# Editing an antibody Fv against zebrafish glutaredoxin 5

The target was the glutaredoxin domain of mitochondrial glutaredoxin-related protein 5 from Danio rerio: QKNLEEMVKKDKVVVFMKGTPAQPMCGFSNAVVQILRMHGVDNYASYNVLDDQDVRQGIKTFSNWPTIPQVFFNGEFVGGCDILLQMHQSGDLVEELQKLGIRS

The starting binder was an antibody Fv: VH: EVQLVESGAEVKKPGSSVKVSCKASGDTSKFAFNSWVRQAPGQGLEWMGGIFSLLGIINYAQKFQGRVTITADESTSTAYMELSSLRSEDTAVYYCARWDLTGVLLGENYDSMEVWGQGTTVTVSS VL: QSALTQPASVSGSLGQSVTISCTGSSSDIEDLEFFSWYQQHPGKAPNLMIYDSNRPSGVSNRFSGSKSGNTASLTISGLQAEDEADYYCSSEAYNFVLVFGGGTKLTVL

Computed backbone of the complex, before any changes:
Amino acid sequence: QKNLEEMVKKDKVVVFMKGTPAQPMCGFSNAVVQILRMHGVDNYASYNVLDDQDVRQGIKTFSNWPTIPQVFFNGEFVGGCDILLQMHQSGDLVEELQKLGIRS
Amino acid sequence: EVQLVESGAEVKKPGSSVKVSCKASGDTSKFAFNSWVRQAPGQGLEWMGGIFSLLGIINYAQKFQGRVTITADESTSTAYMELSSLRSEDTAVYYCARWDLTGVLLGENYDSMEVWGQGTTVTVSS
Amino acid sequence: QSALTQPASVSGSLGQSVTISCTGSSSDIEDLEFFSWYQQHPGKAPNLMIYDSNRPSGVSNRFSGSKSGNTASLTISGLQAEDEADYYCSSEAYNFVLVFGGGTKLTVL
């Protein structure tokens, strides 16, 4: 849990996913990567939960969210693929990225 | 409400190609995954491949890699599946299916978020 | 053969419950967060019944889905004659590559 607190704060945007941004291993992880790319967010910390089962299970408990991928902004849980997509469609994602100083 | 209409039945010779179209009508989302599934007589469902144009994702089942090409034309809301080098074993009903990932991911209005075409019968015979 | 294994057939009496299983390797089921179940009547396109233990609106609450270990299950309670059909499970193998099970014919006695 202490390591998870540090991991979620490693960057302004942190993504726990199956695979990597360069090689996503599931469709929903790929969708998160593509949504972020559509907003010009190409540099962020990511953790491949397939490499560490303790991280995979721990992050679900930490965020109280049962699925992967998971997205964090400034160490705060934002949501998974479904929430990020909803934010993309509503325009809320633009506002959140502006608050992070990533997008104008 | 979204509806999918596939192109009509086709009879083909071995070695030829077939291209089946799938036109969506109604209130269509750009966050849709268009998928192709076939079913040979008396057999089960077999996923062939799919395209998520907005996200730049195109994938094919291993069995069909090299023979299938799936494309989409967003201006006409039409997806296409082309299967080449046809054999008698390719005789099947070819379904298109459309999953609106917004509805699937959010769990809302799910009935309106997944639709299937009526199926296109392709018969391959000499 | 499909990477997802279903029994070829199951049967149950009117009013009873049946469960159809869908078993894959640990990596096929354990690594997937979602699974789906489809009902297909003869001559018709498949119809989605369950998505990741969720039931689309318009699908009877007699249908439920669950997952345990490397096995997903579709349970149909209060069997009706109209439930006689073929049932397919489906899952994502990776990155929007989908797979179907071989299908199960349900006979209502």
């Amino acid at each position: 849990q202490k390591n998870l607190e540090e991991m979620v704060k490693k960057d302004k945007v942190v993504v726990f996913m199956k695979g990597t941004p360069a090689q996503p291993m599931c469709g929903f992880s790929n969708a998160v990567v593509q949504i972020l790319r559509m907003h010009g967010v190409d540099n962020y910390a990511s953790y491949n939960v397939l490499d560490d089962q303790d991280v995979r299970q721990g992050i679900k408990t930490f965020s109280n969210w049962p699925t992967i991928p998971q997205v964090f902004f400034n160490g705060e849980f934002v949501g998974g693929c479904d929430i990020l997509l909803q934010m993309h469609q509503s325009g809320d994602l633009v506002e959140e990225l502006q608050k992070l100083g990533i997008r104008s | 409400e979204v509806q999918l209409v596939e192109s009509g039945a086709e009879v083909k010779k071995p070695g030829s190609s077939v291209k089946v179209s799938c036109k969506a009508s109604g209130d269509t989302s750009k966050f849709a995954f268009n998928s192709w599934v076939r079913q040979a007589p008396g057999q089960g469902l077999e996923w062939m491949g799919g395209i998520f144009s907005l996200l730049g994702i195109i994938n094919y089942a291993q069995k069909f890699q090299g023979r299938v090409t799936i494309t989409a034309d967003e201006s006409t809301s039409t997806a296409y599946m082309e299967l080449s080098s046809l054999r008698s074993e390719d005789t099947a009903v070819y379904y298109c299916a459309r999953w609106d990932l917004t509805g699937v991911l959010l769990g809302e209005n799910y009935d309106s978020m997944e639709v299937w075409g009526q199926g296109t019968t392709v018969t391959v015979s000499s | 053969q499909s990477a997802l294994t279903q029994p070829a057939s199951v049967s149950g009496s009117l009013g009873q419950s049946v469960t159809i299983s869908c078993t894959g390797s640990s990596s096929d089921i354990e690594d997937l967060e979602f699974f789906s179940w489809y009902q297909q009547h003869p001559g018709k396109a498949p119809n989605l019944m369950i998505y990741d233990s969720n039931r689309p609106s318009g699908v009877s609450n007699r249908f439920s889905g669950s997952k345990s270990g490397n096995t997903a299950s579709l349970t149909i309670s209060g069997l009706q004659a109209e439930d006689e059909a073929d049932y397919y499970c489906s899952s994502e193998a990776y990155n929007f590559v989908l797979v179907f099970g071989g299908g199960t014919k349900l006979t209502v006695l």

Binder residues are marked HC (heavy chain) or LC (light chain), and unmarked residues belong to the target. Numbering is sequential along each chain. Binding was never measured; all structures and outcomes were computed.

The site was largely helical. HC Leu105 lay against Phe28, Cys81 and Asp82, HC Phe31 against Leu85 and His88, and CDR-H2 along the helix from Asn30 to Met38. LC Phe96 covered Gly27 and Phe28, while LC Asn95 hydrogen-bonded to Asn30 and, backbone to backbone, to Met25. LC Asp31 formed a salt bridge with Arg56, as did LC Glu33 with Lys18.

## HC p.Leu105Arg; LC p.Asp31Tyr, p.Leu32Tyr, p.Asn95His

Against the starting design, this variant was predicted to bind far more weakly. No reliable pose emerged, so the causes could only be inferred. The edits put a charge at a partly hydrophobic contact, removed the acid facing Arg56 and replaced the amide beside Asn30.

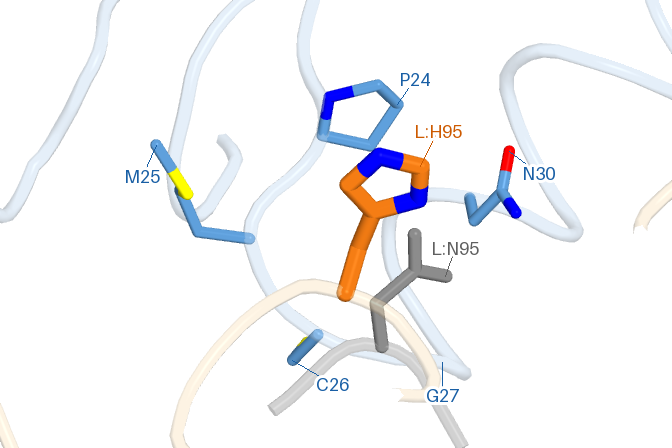
LC p.Asn95His near Met25 and Asn30, with the old side chain gray, the new one orange and target residues blue. These views use one predicted model apiece and draw its polar contacts as dashes; the text goes by what most predictions agree on, which may be fewer bonds.

## HC p.Leu55Met, p.Leu101Trp; LC p.Asn95Trp, p.Phe96Glu

These edits amounted to a large loss for predicted binding, and the binder could not be placed with confidence. Glutamate was plausibly a poor replacement for the ring covering Gly27 and Phe28, and tryptophan may have crowded Asn30, but neither edit was tested alone.

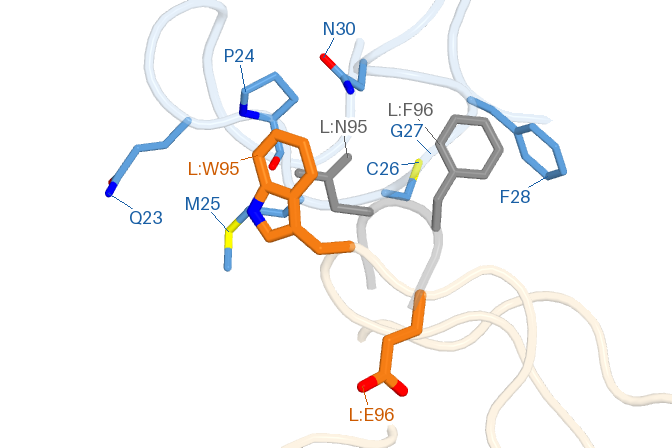
LC p.Asn95Trp and p.Phe96Glu beside Met25, Gly27, Phe28 and Asn30.

## HC p.Leu105Trp; LC p.Glu33Val

With this pair, the modelled association seemed to hold. Tryptophan kept the leucine's partners and also reached Trp65 and Gly80. Valine traded the Lys18 salt bridge for contact with Phe28, while LC Asp28 gained a bridge to Arg56. Gains and losses apparently cancelled, and the starting design remained the running best.

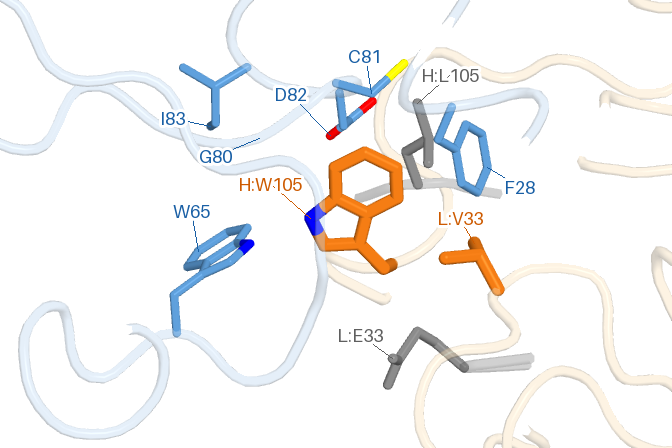
HC p.Leu105Trp and LC p.Glu33Val with Phe28, Trp65 and Asp82, the old binder superposed on the new pose.

## LC p.Asp31Glu, p.Phe96Leu

These edits were expected to weaken the complex, and they left its geometry uncertain. Although both were conservative, the longer acid may have fitted Arg56 less well, or leucine may have covered Gly27 and Phe28 less fully than a flat ring.

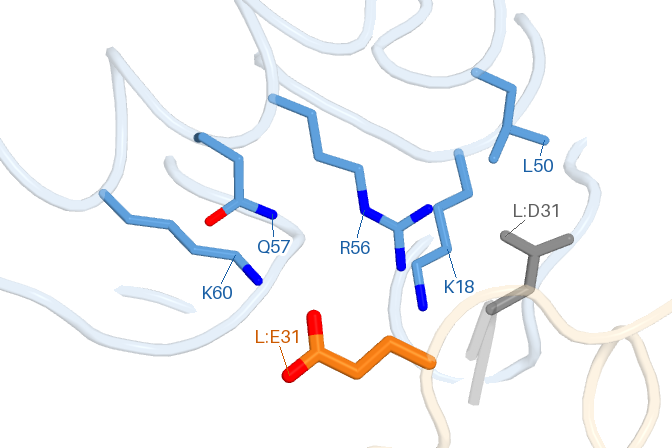
LC p.Asp31Glu with Lys18, Leu50 and Arg56.

## LC p.Asp31Glu, p.Asn95Met

Compared with the running best, this variant was computed to be far worse, again without a dependable pose. Like both earlier large losses, it replaced LC Asn95. This suggested that a small polar side chain suited the space beside Asn30, although other edits always accompanied the replacement.

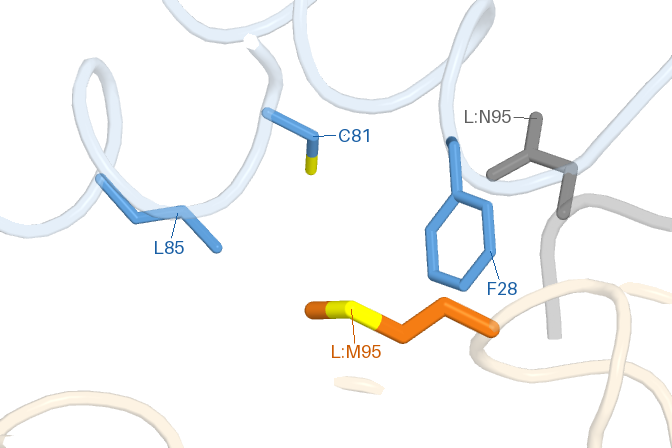
LC p.Asn95Met with Phe28, Cys81 and Leu85, the old binder superposed on the new pose.

## HC p.Thr102Tyr; LC p.Phe96Trp

Predicted binding under these edits improved, and the variant became the running best. Tryptophan retained the contacts with Gly27 and Phe28. Because glycine leaves its backbone exposed, a broader ring may have covered that surface better. HC Thr102 had grazed Leu85 and Gln89, whereas the tyrosine made no persistent contact in this model; nevertheless, either edit could have contributed.

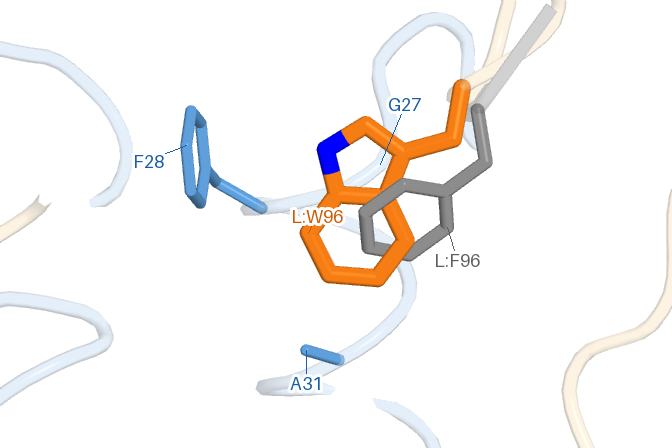
LC p.Phe96Trp with Gly27, Phe28 and Ala31.

## HC p.Gly56Asp, p.Val104Ala

Against the running best, predicted binding was slightly stronger, and both edits were carried forward. Neither position engaged the target steadily before or after, so the contacts did not explain the gain.

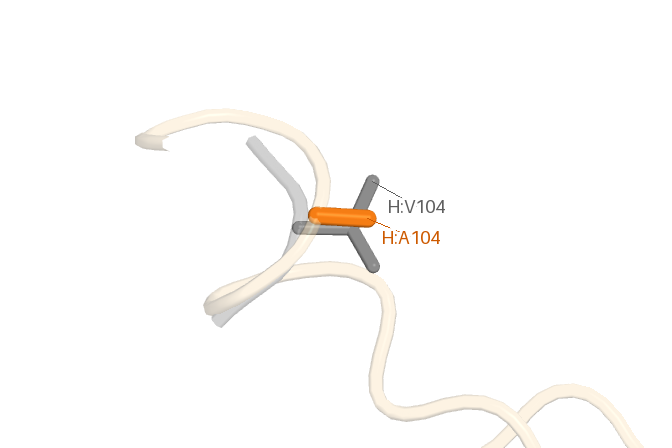
HC p.Val104Ala, with no target residue near enough to draw.

## HC p.Trp99Leu; LC p.Phe35Val

This pair counted as a loss for modelled binding and was dropped. HC Trp99 had only brushed Phe28, and neither LC Phe35 nor the replacements held the target. Elsewhere, HC Phe52 and HC Leu55 left Leu85, and LC Glu33 lost a salt bridge it had acquired with Arg56. The two replaced rings may have supported the binding loops from within.

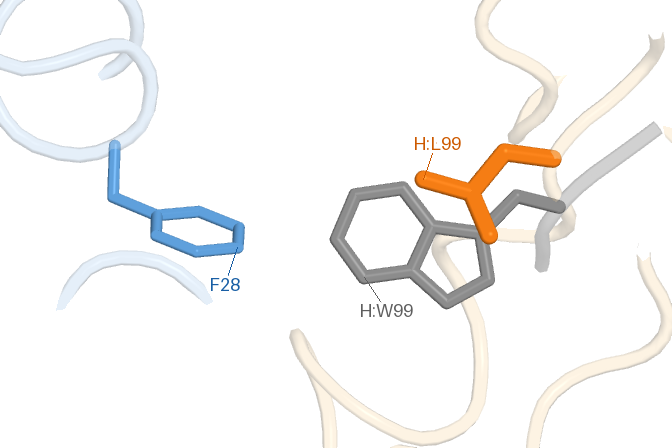
HC p.Trp99Leu beside Phe28.

## LC p.Ala93Ile, p.Tyr94Phe

With these edits, the predicted association seemed to deteriorate, and neither was kept. Phenylalanine preserved the contact with Met25 and added Gln23, while LC position 93 stayed off the target. HC Leu105 lost Cys81, however, and HC Ile57 lost Ala31. The added bulk or missing hydroxyl may have shifted the fit.

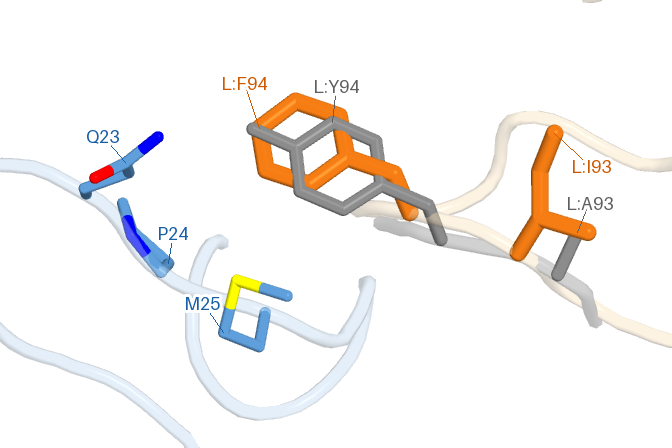
LC p.Ala93Ile and p.Tyr94Phe with Gln23, Pro24 and Met25.

## HC p.Tyr110Leu; LC p.Tyr51Leu

These edits were expected to weaken the complex and were not retained. Neither the CDR-H3 position nor the LC framework position had a steady target partner in either form. The effect was presumably indirect: LC Glu33 exchanged its Arg56 bridge for contacts with Cys26 and Phe28, poorer company for a charge.

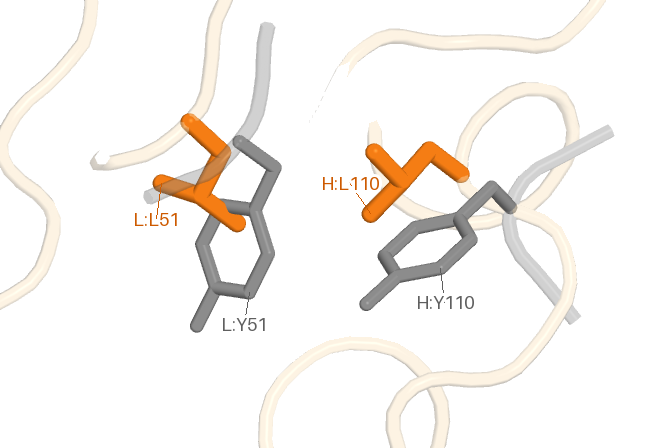
HC p.Tyr110Leu and LC p.Tyr51Leu, with no target residue in drawing range.

## HC p.Lys30Asp, p.Phe31Val, p.Leu106Thr; LC p.Phe34Leu

This variant was computed to be about equivalent to the running best, which stood. HC Val31 kept Leu85 but lost Gln89, to which HC Asp30 now hydrogen-bonded, perhaps in compensation. HC Thr106 gave up the leucine's contact with Asp82, and LC position 34 had no lasting contact before or after.

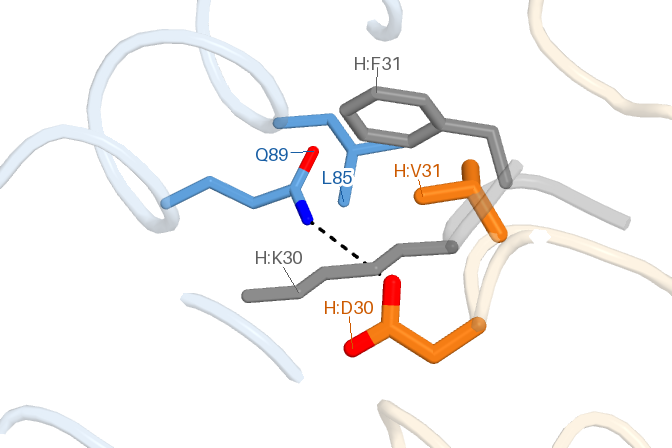
HC p.Lys30Asp and p.Phe31Val with Leu85 and Gln89.

## LC p.Phe34Leu, p.Tyr94Phe

Predicted binding under these edits was impaired, and they were discarded. LC Leu34 only skimmed Phe28. LC Phe94 extended from Met25 to Gln23 and Pro24, but LC Glu33 lost its Lys18 bridge and HC Leu105 again left Cys81. Both variants bearing this phenylalanine had fared worse despite its wider contacts, hinting that the tyrosine hydroxyl mattered.

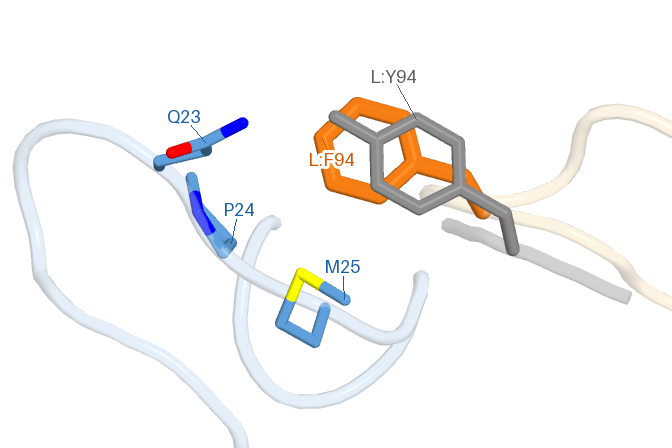
LC p.Tyr94Phe with Gln23, Pro24 and Met25.

## HC p.Leu106Thr, p.Gly107Leu, p.Tyr110Leu; LC p.Phe34Leu

Against the running best, this variant was predicted to bind more strongly, and all four edits were carried forward. Threonine rested on Asp82 as leucine had, and the other positions made no steady contact, leaving the gain unexplained at the interface. Only HC p.Gly107Leu had not appeared before. Replacing glycine may have stiffened CDR-H3, but the combination was also new, so no single edit could be credited.

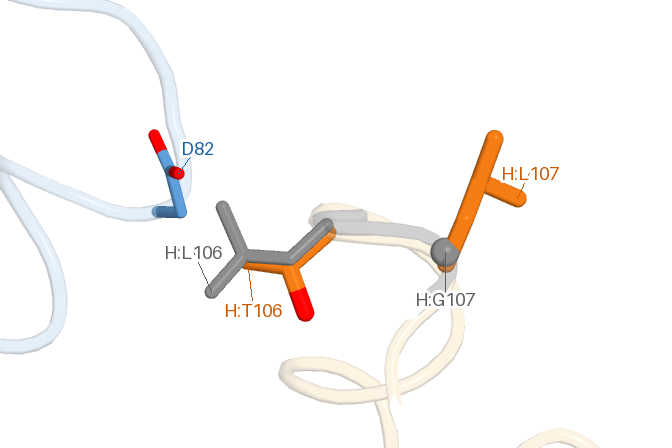
HC p.Leu106Thr and p.Gly107Leu with Asp82.

## HC p.Lys30Ser, p.Phe31Ala

This pair represented a loss for predicted binding and was set aside. Serine gained a hydrogen bond to Gln89, but alanine scarcely reached Leu85 and Gln89, which the ring had covered. Given the earlier tolerance of valine, HC position 31 seemed to need enough hydrophobic bulk to meet Leu85.

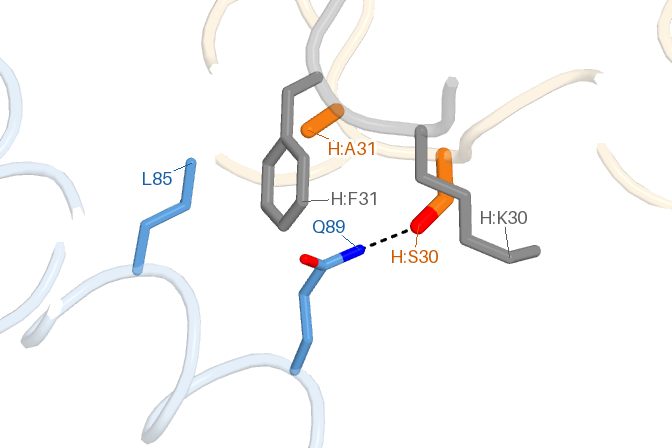
HC p.Lys30Ser and p.Phe31Ala with Leu85 and Gln89.

## HC p.Lys30Asp, p.Asn34Val

With these edits, the modelled association seemed to hold, and the running best was unchanged. Aspartate hydrogen-bonded to Gln89, which lysine had only grazed, while HC position 34 stayed clear of the target. HC Tyr102 and HC Thr106 lost contact with Asp82, possibly offsetting the new bond.

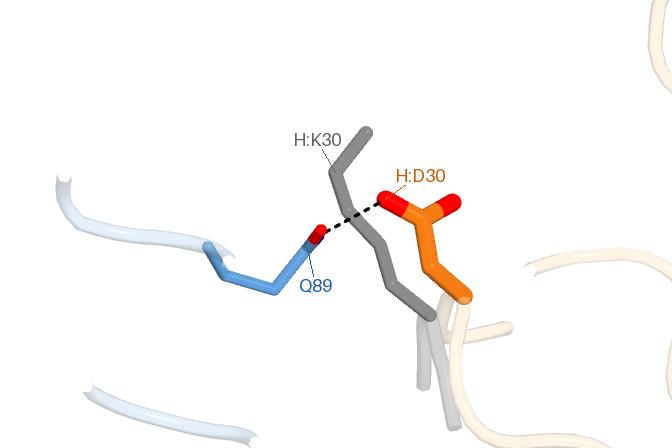
HC p.Lys30Asp beside Gln89.

## The resulting design

The best design overall was: VH: EVQLVESGAEVKKPGSSVKVSCKASGDTSKFAFNSWVRQAPGQGLEWMGGIFSLLDIINYAQKFQGRVTITADESTSTAYMELSSLRSEDTAVYYCARWDLYGALTLENLDSMEVWGQGTTVTVSS VL: QSALTQPASVSGSLGQSVTISCTGSSSDIEDLELFSWYQQHPGKAPNLMIYDSNRPSGVSNRFSGSKSGNTASLTISGLQAEDEADYYCSSEAYNWVLVFGGGTKLTVL

It carried HC p.Gly56Asp, p.Thr102Tyr, p.Val104Ala, p.Leu106Thr, p.Gly107Leu and p.Tyr110Leu, with LC p.Phe34Leu and p.Phe96Trp. It was predicted to bind far better than the start, with moderate confidence in the interface. In this model HC Tyr102 lay against Asp82 and hydrogen-bonded to Gln86.

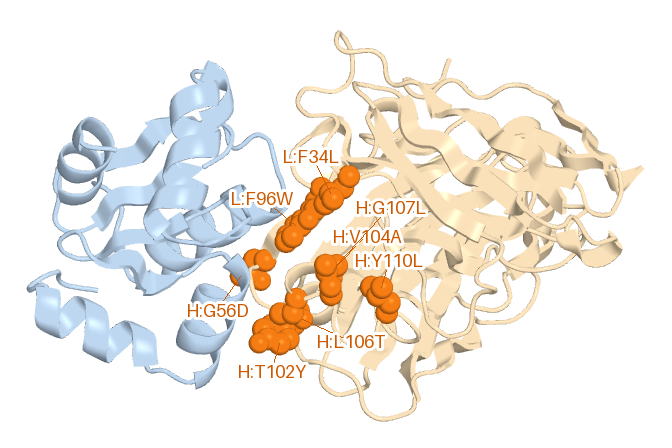
The whole final complex, with the target pale blue, the binder pale orange and side chains differing from the start as orange spheres.

## What the predictions favored

The predictions favored a broad aromatic at LC position 96 over Gly27, Phe28 and Ala31, and a hydrophobic residue at HC position 105 against Phe28 and Cys81. Further nonpolar cover came from HC Phe31 and HC Phe52 on Leu85, and from HC Leu55 on Ala31, Ile35 and Met38.

Among polar contacts, the favored design kept LC Asn95 beside Met25 and Asn30, LC Glu92 on the Gly27 backbone, and the acids LC Asp31 and LC Glu33 facing Lys18 and Arg56.

Although edits were always combined, the predictions argued against replacing LC Asp31, LC Tyr94 or LC Asn95, removing the ring at LC position 96, or shrinking HC Phe31 to alanine. They also counselled care with HC Trp99 and LC Phe35, which hardly met the target. Extra contacts alone did not ensure better predicted binding; the gains came in variants that kept this hydrophobic cover and its polar neighbors.